Student: The target is a bacterial heavy-metal resistance protein: MRLVLLIGALALSATTTLAAQPTAGPPGRPQPPDPLGESFFPPELIMSHQAELALQETQRATIMTELQQAQAKFVELQWRMSAEAERLAKLLQPTTVNEAQALEQIDRTLAVEREIKRAQVALLIRIKNVLTTQQQAKLAALRRGG

The starting design is an antibody Fv: VH: EVQLVESGGGLVKPGGSLKLSCTASGFTVSDYSMSWVRQTPEKRLEWVAFILKEEDFKYYPDTVKGRFTISRDNAENTLYLQMSSLKSEDTAIYYCARSKLSVMAYWGLGTTLTVSS VL: DIQMTQSPSSLSASLGGRVTITCKASQDIRYLLAWYQHKPGKGPRLLIHYTELLQPGIPSRFSGSGSGRDYSFSISNLEPEDVATYYCLQNRPPFSFGAGTKLELK

In silico complex, binder last:
């Protein structure tokens, strides 16, 4: 909890404040579509149910390679977000803030967030495309509780 | 081939200062995130400093924050750890490490710092 | 910060035998776990990353498994060169190590 606040406090707070977006919308209003939640399967769900999915060794090897490559990228991007958050904090600390510099720094932060989102979606697509229709149906049932 | 050679260790009294060096070959230090990790006499490994590739972002655990400074000199292809206000619990073998795929994959042989009265 | 509880602190086992070392994280680390071998006078050697992926050149008698907070590392067919201290490392920044396990042969 404290680490999340330290690493991305300023830039990720703006993003996570906007993420008061609805995992639970107001009563009586439909939730907006969640393309990641509806169409994709978390890697953790796949890896914890390998036997139930009858995952073939070639599928497993491909998925593990994709997960390792994505993990390496996410760890790097997490450090880059920390760097951009620190840089932004320094630009905002003075009593007079240079707007052009601050907004340029916001653009740098958004570029890292864009890369994070693209990497997340790319991983989920690559994993989904390895799975058969039957495997995907099984995962959809498991995601619904079971 | 990737090589990391630490140097600059020695015996220092409490309150003293010392600067460790890590000379790299086979790669450019600015192209990779780098770390200092120490092994205590109790054989515990502790991560004590990080510097982000291509950036001057640095990170330290609370145990050394304010006392240790990681830096690099890209012209000399060398990573540094400046240590000050040294305490007996800083006695350790200090390793530099280079990340590969965001995992500390390449390590030097270490250099020993002893802090004693 | 994420604490890693590594056990046991030491092991004694026979040549050709099998040992298992565990690490438990204080929170879910989503497979972001590496295993290192460390011998005196040398730098730590990366054996396994991402829970179970062997580094090139590491014999298959080394293996890893786990998920969530609970991770295991095993050495089968123990050889004399396996005498070392073994550490887990969690890779969610900031990194943190387990306390280590010293392996000796009987």
């Amino acid at each position: 909890m404290r680490l999340v606040l330290l690493i991305g406090a300023l830039a990720l707070s703006a993003t996570t404040t906007l993420a008061a977006q609805p995992t639970a919308g107001p009563p009586g209003r439909p939730q907006p579509p969640d393309p990641l939640g509806e169409s994709f399967f978390p890697p953790e769900l796949i890896m914890s149910h390998q036997a139930e999915l009858a995952l073939q060794e070639t599928q497993r090897a491909t998925i593990m390679t994709e997960l390792q490559q994505a993990q390496a990228k996410f760890v790097e991007l997490q450090w880059r977000m920390s760097a951009e958050a620190e840089r932004l904090a320094k630009l905002l600390q003075p009593t007079t803030v240079n707007e052009a510099q601050a907004l340029e720094q916001i653009d740098r932060t958004l570029a890292v967030e864009r890369e994070i989102k693209r990497a997340q979606v790319a991983l989920l697509i690559r994993i989904k495309n390895v799975l058969t229709t039957q495997q995907q149906a099984k995962l959809a049932a498991l995601r619904r509780g079971g | 081939e990737v090589q990391l050679v630490e140097s600059g260790g020695g015996l220092v009294k409490p309150g003293g200062s010392l600067k460790l060096s890590c000379t790299a070959s086979g790669f450019t230090v600015s192209d990779y995130s780098m770390s200092w990790v120490r092994q205590t006499p109790e054989k515990r490994l502790e991560w004590v400093a990080f510097i982000l590739k291509e950036e001057d972002f640095k990170y330290y655990p609370d145990t050394v924050k304010g006392r240790f400074t990681i830096s690099r000199d890209n012209a000399e292809n060398t990573l540094y750890l400046q240590m000050s206000s040294l305490k007996s619990e800083d006695t350790a073998i200090y390793y530099c490490a280079r990340s590969k795929l965001s995992v500390m994959a390449y390590w030097g042989l270490g250099t020993t710092l002893t802090v004693s009265s | 910060d994420i604490q890693m509880t590594q056990s046991p602190s030491s092991l004694s086992a026979s040549l050709g035998g099998r040992v298992t070392i565990t690490c438990k994280a204080s929170q879910d680390i989503r497979y972001l776990l590496a295993w290192y071998q460390h011998k005196p006078g040398k730098g730590p050697r990366l054996l396994i990353h991402y829970t179970e992926l062997l580094q090139p050149g590491i014999p298959s008698r080394f293996s890893g498994s786990g998920s969530g907070r609970d991770y295991s590392f095993s050495i089968s067919n123990l050889e004399p060169e396996d005498v070392a201290t073994y550490y887990c490392l969690q890779n969610r920044p900031p990194f943190s190590f387990g306390a280590g396990t010293k392996l000796e042969l009987k």

How does it sit on the target?

Tutor: The structures are predictions, and every binding outcome is computed from them rather than measured. Numbering is sequential along each chain; antibody residues carry VH or VL, and the rest are the target's.

The Fv lies along a helical surface. VH W47, F50, L52, F57 and Y59 gather around target W79, joined by VL P93. VH S102 rests against target A72 and V75, while VL Y50 covers target M64, L67, Q68 and Q71. Salt bridges link VH K53 to E76, VH E55 to R87 and R108, and VL E52 to R60.

Student: What does the first trial do, with VH F57Y, VL Y31L and VL P93N?

Tutor: Predicted affinity holds steady, so the parent sequence, our best design so far, is unchanged. The pose shifts, and VH Y57 leaves W79 while hydrogen bonding to E84 and R108. VL N93 gives up proline's contacts with V75 and W79, and VL L31 loses a faint touch on M47. Gains and losses may cancel.

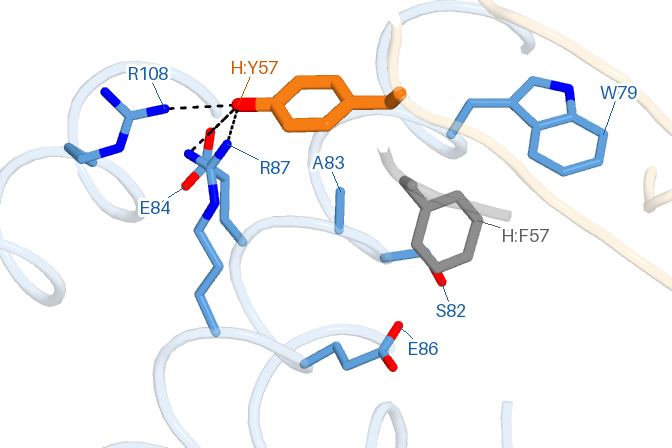
VH F57Y, with the old side chain in gray, the new one in orange, and target residues including W79, E84 and R108 in blue. Here and below, any dashes link polar atoms that lie close in one sampled model; the description keeps to bonds found in a majority of the models.

Student: What about VH F50I, VH F57L and VL E52D?

Tutor: Predicted affinity decreases sharply. The variant cannot be placed reliably, so we can only reason from the old contacts. Both phenylalanine rings lie against W79, and the shorter aspartate may struggle to reach R60. Any of these changes could contribute.

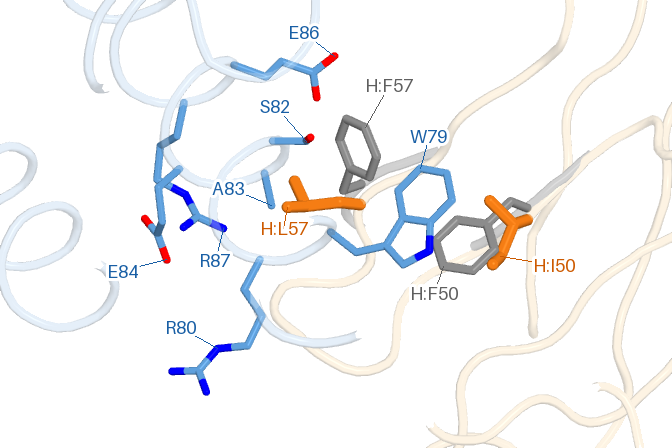
VH F57L and F50I, overlaid on the parent's pose near target W79, S82 and A83.

Student: And VH K53A, VH S102F and VL Y50Q?

Tutor: The modelled interaction gets much weaker, with no dependable arrangement. Alanine cannot keep the salt bridge to E76, phenylalanine may crowd A72 and V75, and glutamine lacks the broad ring that covers the patch from M64 to Q71. Their effects cannot be separated.

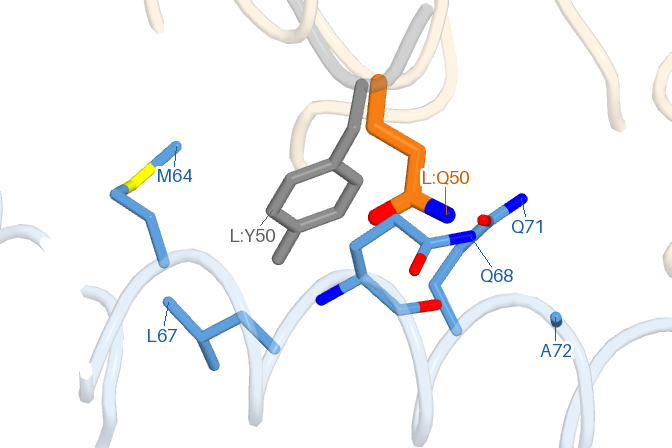
VL Y50Q, overlaid on the parent's pose beside target M64, L67, Q68 and Q71.

Student: How do VH F50M, VL H49Q and VL N91H fare?

Tutor: They are predicted to diminish binding greatly, and the pose is uncertain. In the parent, these positions meet W79, Q68 and, faintly, V75, respectively. Flexible methionine may support tryptophan less well than a flat ring does, though the VL substitutions could also matter.

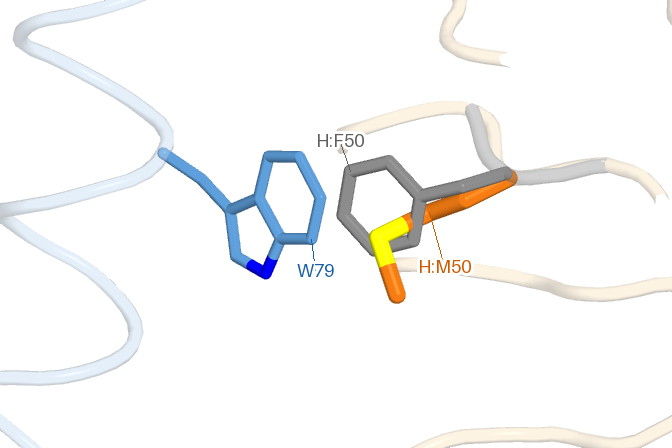
VH F50M, overlaid on the parent's pose next to target W79.

Student: What happens with VH F50S alone?

Tutor: Predicted affinity decreases, and here a single substitution is responsible. No trustworthy structure emerges, but small, polar serine probably cannot replace the nonpolar surface that phenylalanine offers W79.

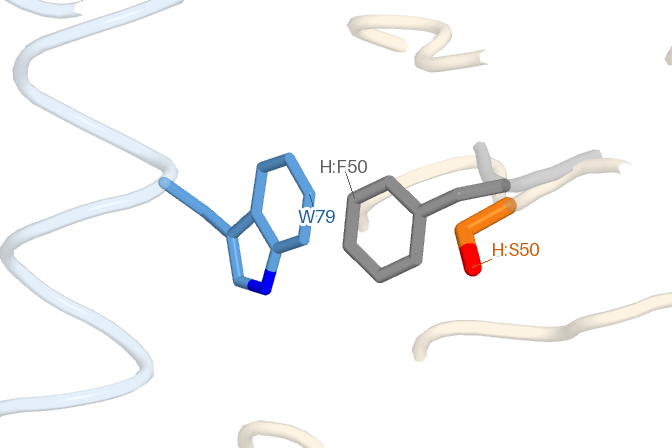
VH F50S and target W79, shown in the parent's pose.

Student: What comes of VH F57L, VH L101F and VL P94G?

Tutor: The modelled interaction is about as strong as before, and the parent sequence stays. In a shifted pose, VH L57 meets R80 and A83, VH F101 settles against Q68, and VL G94 grazes W79. VH Y59 gains a hydrogen bond to the W79 backbone, but VH K53 loses its salt bridge, perhaps an even trade.

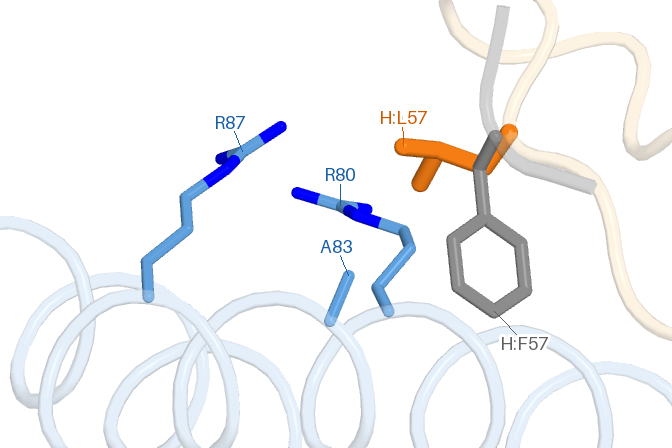
VH F57L near target R80, A83 and R87, with the old binder overlaid on the new pose.

Student: And VL P94L by itself?

Tutor: It is expected to reduce affinity severely. The proline has no consistent target contact and the variant's placement is unreliable, so contacts do not explain this. Leucine may be too bulky for this spot in the loop.

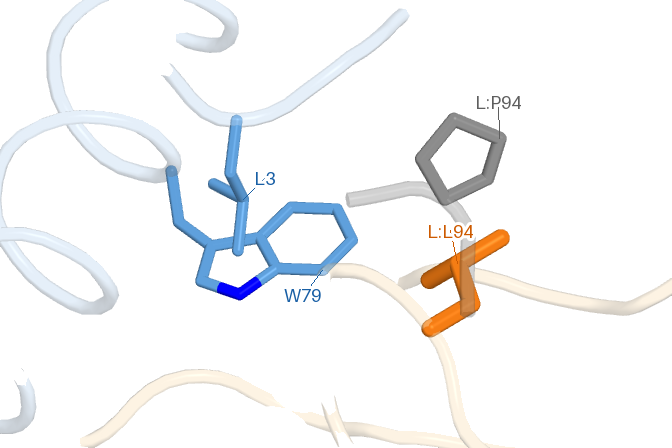
VL P94L with target L3 and W79.

Student: What about VH F50L, VL R30V and VL Y50N?

Tutor: The modelled interaction gets weaker, without a convincing pose. VL R30 only brushes E44, whereas the other substitutions remove rings from W79 and the patch around Q68. Lost aromatic packing is a plausible cause, though unproven here.

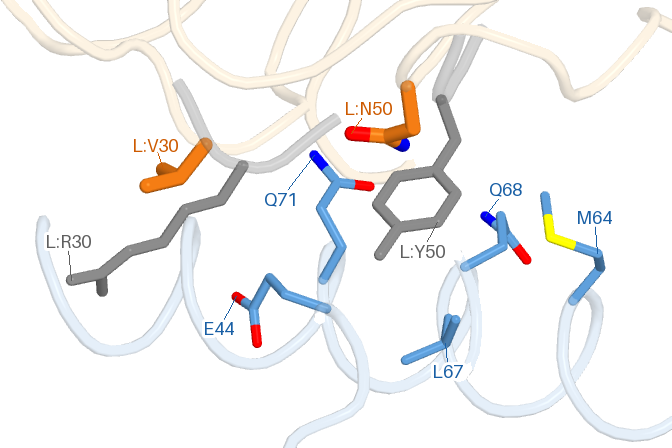
VL Y50N and R30V, overlaid on the parent's pose with target E44, M64, Q68 and Q71.

Student: How does the trial with VH L52T, VL L32N and VL Y50W turn out?

Tutor: Predicted affinity decreases, and the new contacts are uncertain. The leucines offer nonpolar surface to W79 and R80 on the VH side and Q71 on the VL side, which polar replacements may not match. Tryptophan is aromatic but might not fit tyrosine's space.

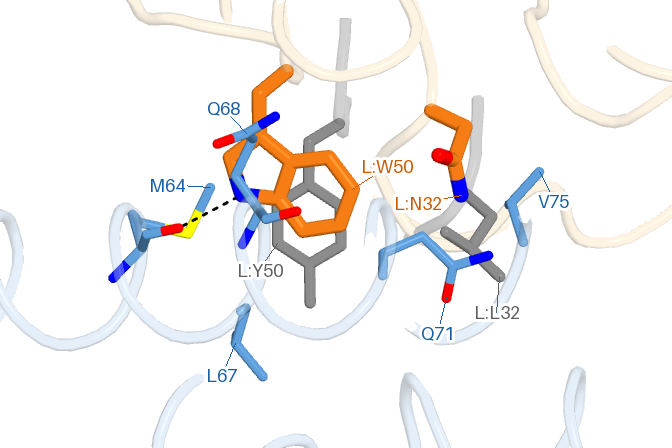
VL Y50W and L32N with target M64, L67, Q68, Q71 and V75.

Student: What do VH F50Y, VL L53Y and VL P93F do?

Tutor: Expected affinity is essentially unchanged, so none is kept. VH Y50 still presents a ring to W79, VL Y53 reaches M64 as well as Q68, and VL F93 lies against Q78, W79 and S82. However, the pose moves and VH L52 and F57 lose W79, possibly offsetting the added surface.

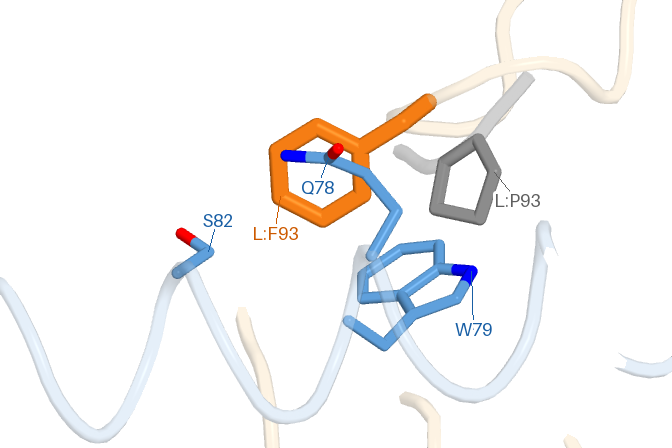
VL P93F beside target Q78, W79 and S82, with the old binder overlaid on the new pose.

Student: And VH L101D, VL Y31L and VL P94A?

Tutor: Together they are predicted to boost binding, and this becomes the parent sequence. The contacts leave the reason unclear. VH D101 skims Q68 and A72 as leucine does, VL L31 has no lasting contact, and VL A94 just reaches W79. Meanwhile VL L32 loses Q71 and VL P93 loses V75. No single substitution can take the credit.

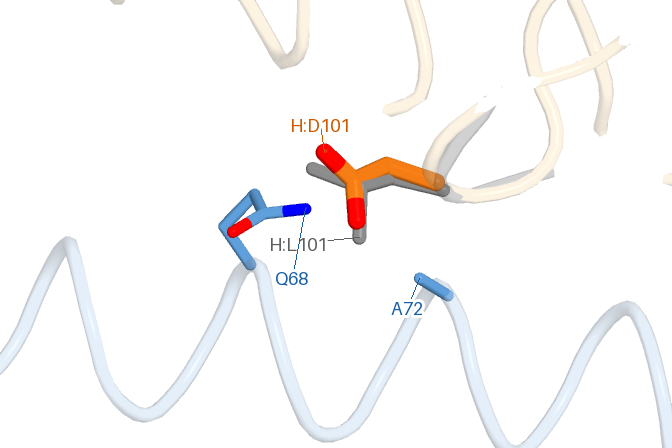
VH L101D beside target Q68 and A72.

Student: On that parent, what does VH F50L do alone?

Tutor: It is expected to reduce affinity. Leucine still touches W79, but VH F57 loses W79 and S82, and VH K53 no longer rests against E76. Since leucine is also hydrophobic, I infer that the ring's size and flat shape matter here.

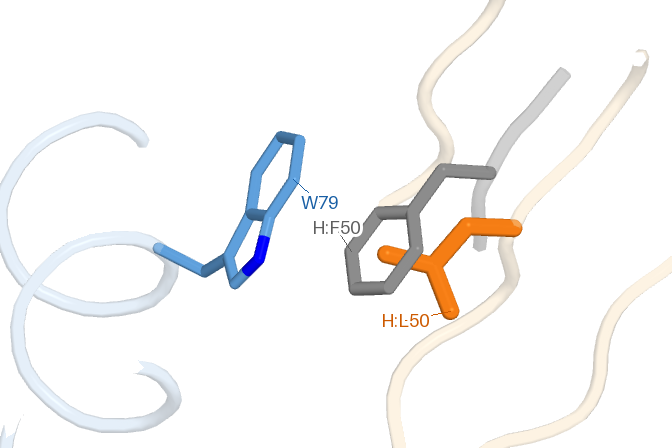
VH F50L beside target W79.

Student: What about VH Y59I, VL R30L and VL E52Q?

Tutor: Predicted affinity decreases steeply, leaving the binding geometry unresolved. Isoleucine removes another ring from W79, and neutral glutamine cannot form the salt bridge with R60. Either seems a likelier cause than losing VL R30, which merely grazes A19.

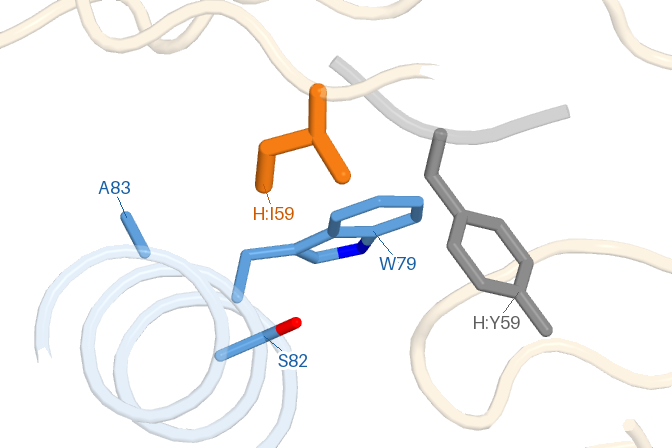
VH Y59I with target W79, S82 and A83.

Student: How does VH F57Y fare on its own?

Tutor: Predicted binding stays level, and the parent sequence stands. Tyrosine hydrogen bonds to E84, R87 and R108 and keeps A83, but gives up W79, S82 and E86. New hydrogen bonds may bring little when the same polar groups could bond to water instead.

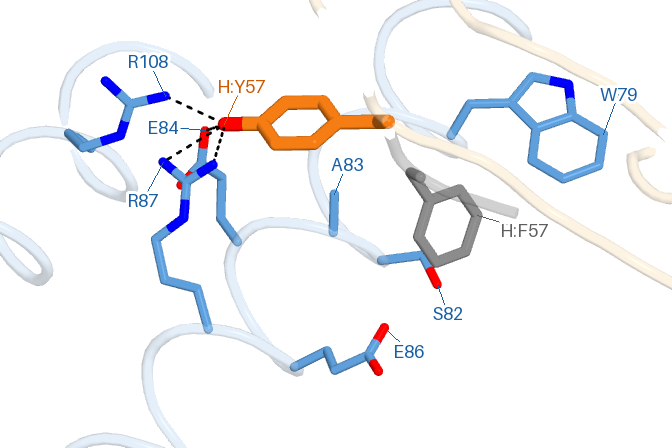
VH F57Y among target W79, A83, E84, R87 and R108.

Student: And VH Y59L, VL L32F and VL P93G?

Tutor: The modelled interaction gets far weaker, with no reliable placement. In the parent, VH Y59 meets W79, VL L32 meets V75, and VL P93 meets Q78 and W79. A missing ring, crowding near V75 or a floppier loop could each contribute.

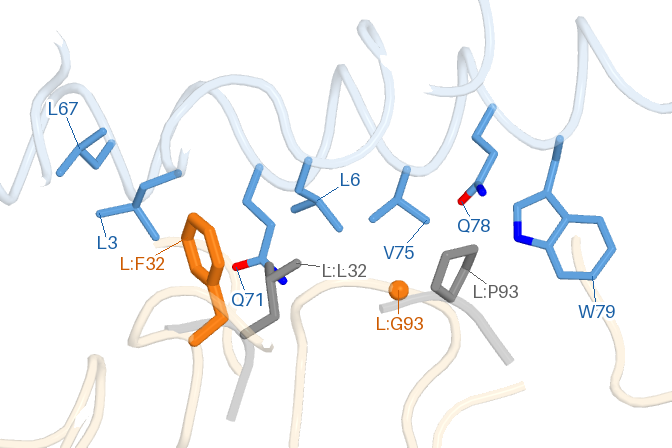
VL L32F and P93G with target residues including V75, Q78 and W79.

Student: What follows from VH S102A, VL R30N and VL N91Y?

Tutor: Predicted affinity increases, and all three enter the parent sequence. VH A102 loses serine's hydrogen bond to the A72 backbone but stays against A72 and V75, nonpolar neighbors that plausibly suit a methyl group. VL N30 lightly touches Q71, and VL Y91 remains marginal at V75. Elsewhere, VH F57 leaves W79, while VH W47 regains it and VH Y59 hydrogen bonds to its backbone, so the benefit may be partly indirect.

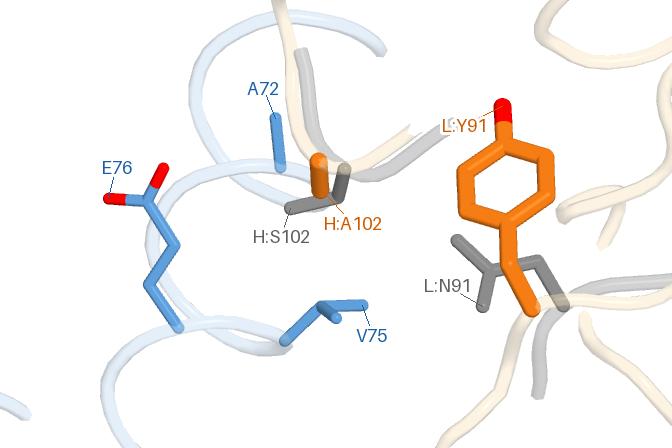
VH S102A and VL N91Y near target A72, V75 and E76.

Student: What does VL P93N do alone?

Tutor: It is expected to enhance affinity and is carried forward. Proline lies against V75, Q78 and W79, whereas asparagine makes no persistent contact, so the contacts do not explain the gain. The loop may adopt a more favorable shape. This substitution also appears in the neutral first trial, suggesting that the accompanying residues matter.

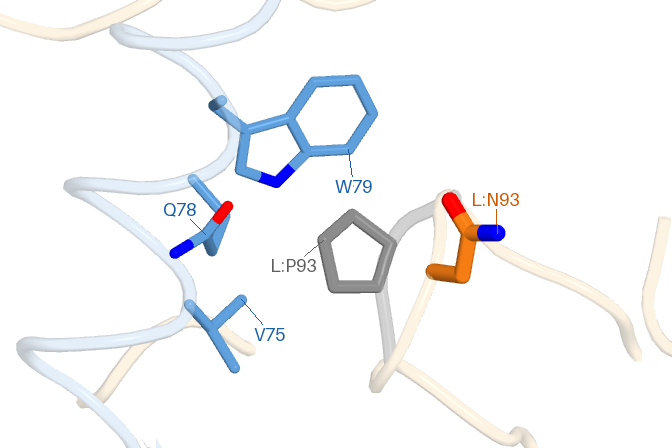
VL P93N beside target V75, Q78 and W79.

Student: Which design is best overall?

Tutor: The one carrying VH L101D and S102A with VL R30N, Y31L, N91Y, P93N and P94A. Its predicted binding is far stronger than the starting design's, and its interface is modelled with confidence.

Its sequence is: VH: EVQLVESGGGLVKPGGSLKLSCTASGFTVSDYSMSWVRQTPEKRLEWVAFILKEEDFKYYPDTVKGRFTISRDNAENTLYLQMSSLKSEDTAIYYCARSKDAVMAYWGLGTTLTVSS VL: DIQMTQSPSSLSASLGGRVTITCKASQDINLLLAWYQHKPGKGPRLLIHYTELLQPGIPSRFSGSGSGRDYSFSISNLEPEDVATYYCLQYRNAFSFGAGTKLELK

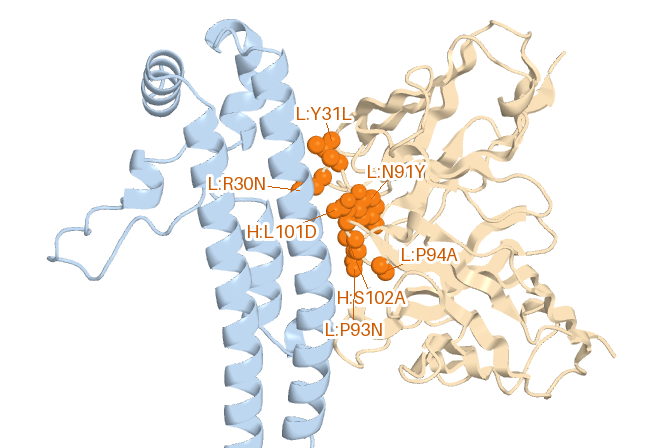
The whole final complex, with the target in pale blue, the binder in pale orange, and side chains that differ from the start as orange spheres.

Student: So what does this target want from a binder?

Tutor: The predictions favor a largely aromatic pocket around target W79, built from VH W47, F50, L52 and Y59 with VL F95. The clearest preference is for a ring at VH 50: serine and leucine each diminish predicted binding, while tyrosine is tolerated in combination. VH 57, near A83 and R87, accepts phenylalanine or tyrosine.

Along the helix, they favor keeping VL Y50 over M64, L67, Q68 and Q71, a small side chain at VH 102 against A72 and V75, and the salt bridges from VH K53 to E76 and VL E52 to R60. That evidence is less direct, because those positions change only alongside others.

At the pocket's edge, the best design has asparagine at VL 93 and alanine at VL 94. The predictions argue against leucine at VL 94, against stripping the rings from VH 50, VH 59 or VL 50, and against assuming that extra contacts alone make a better binder.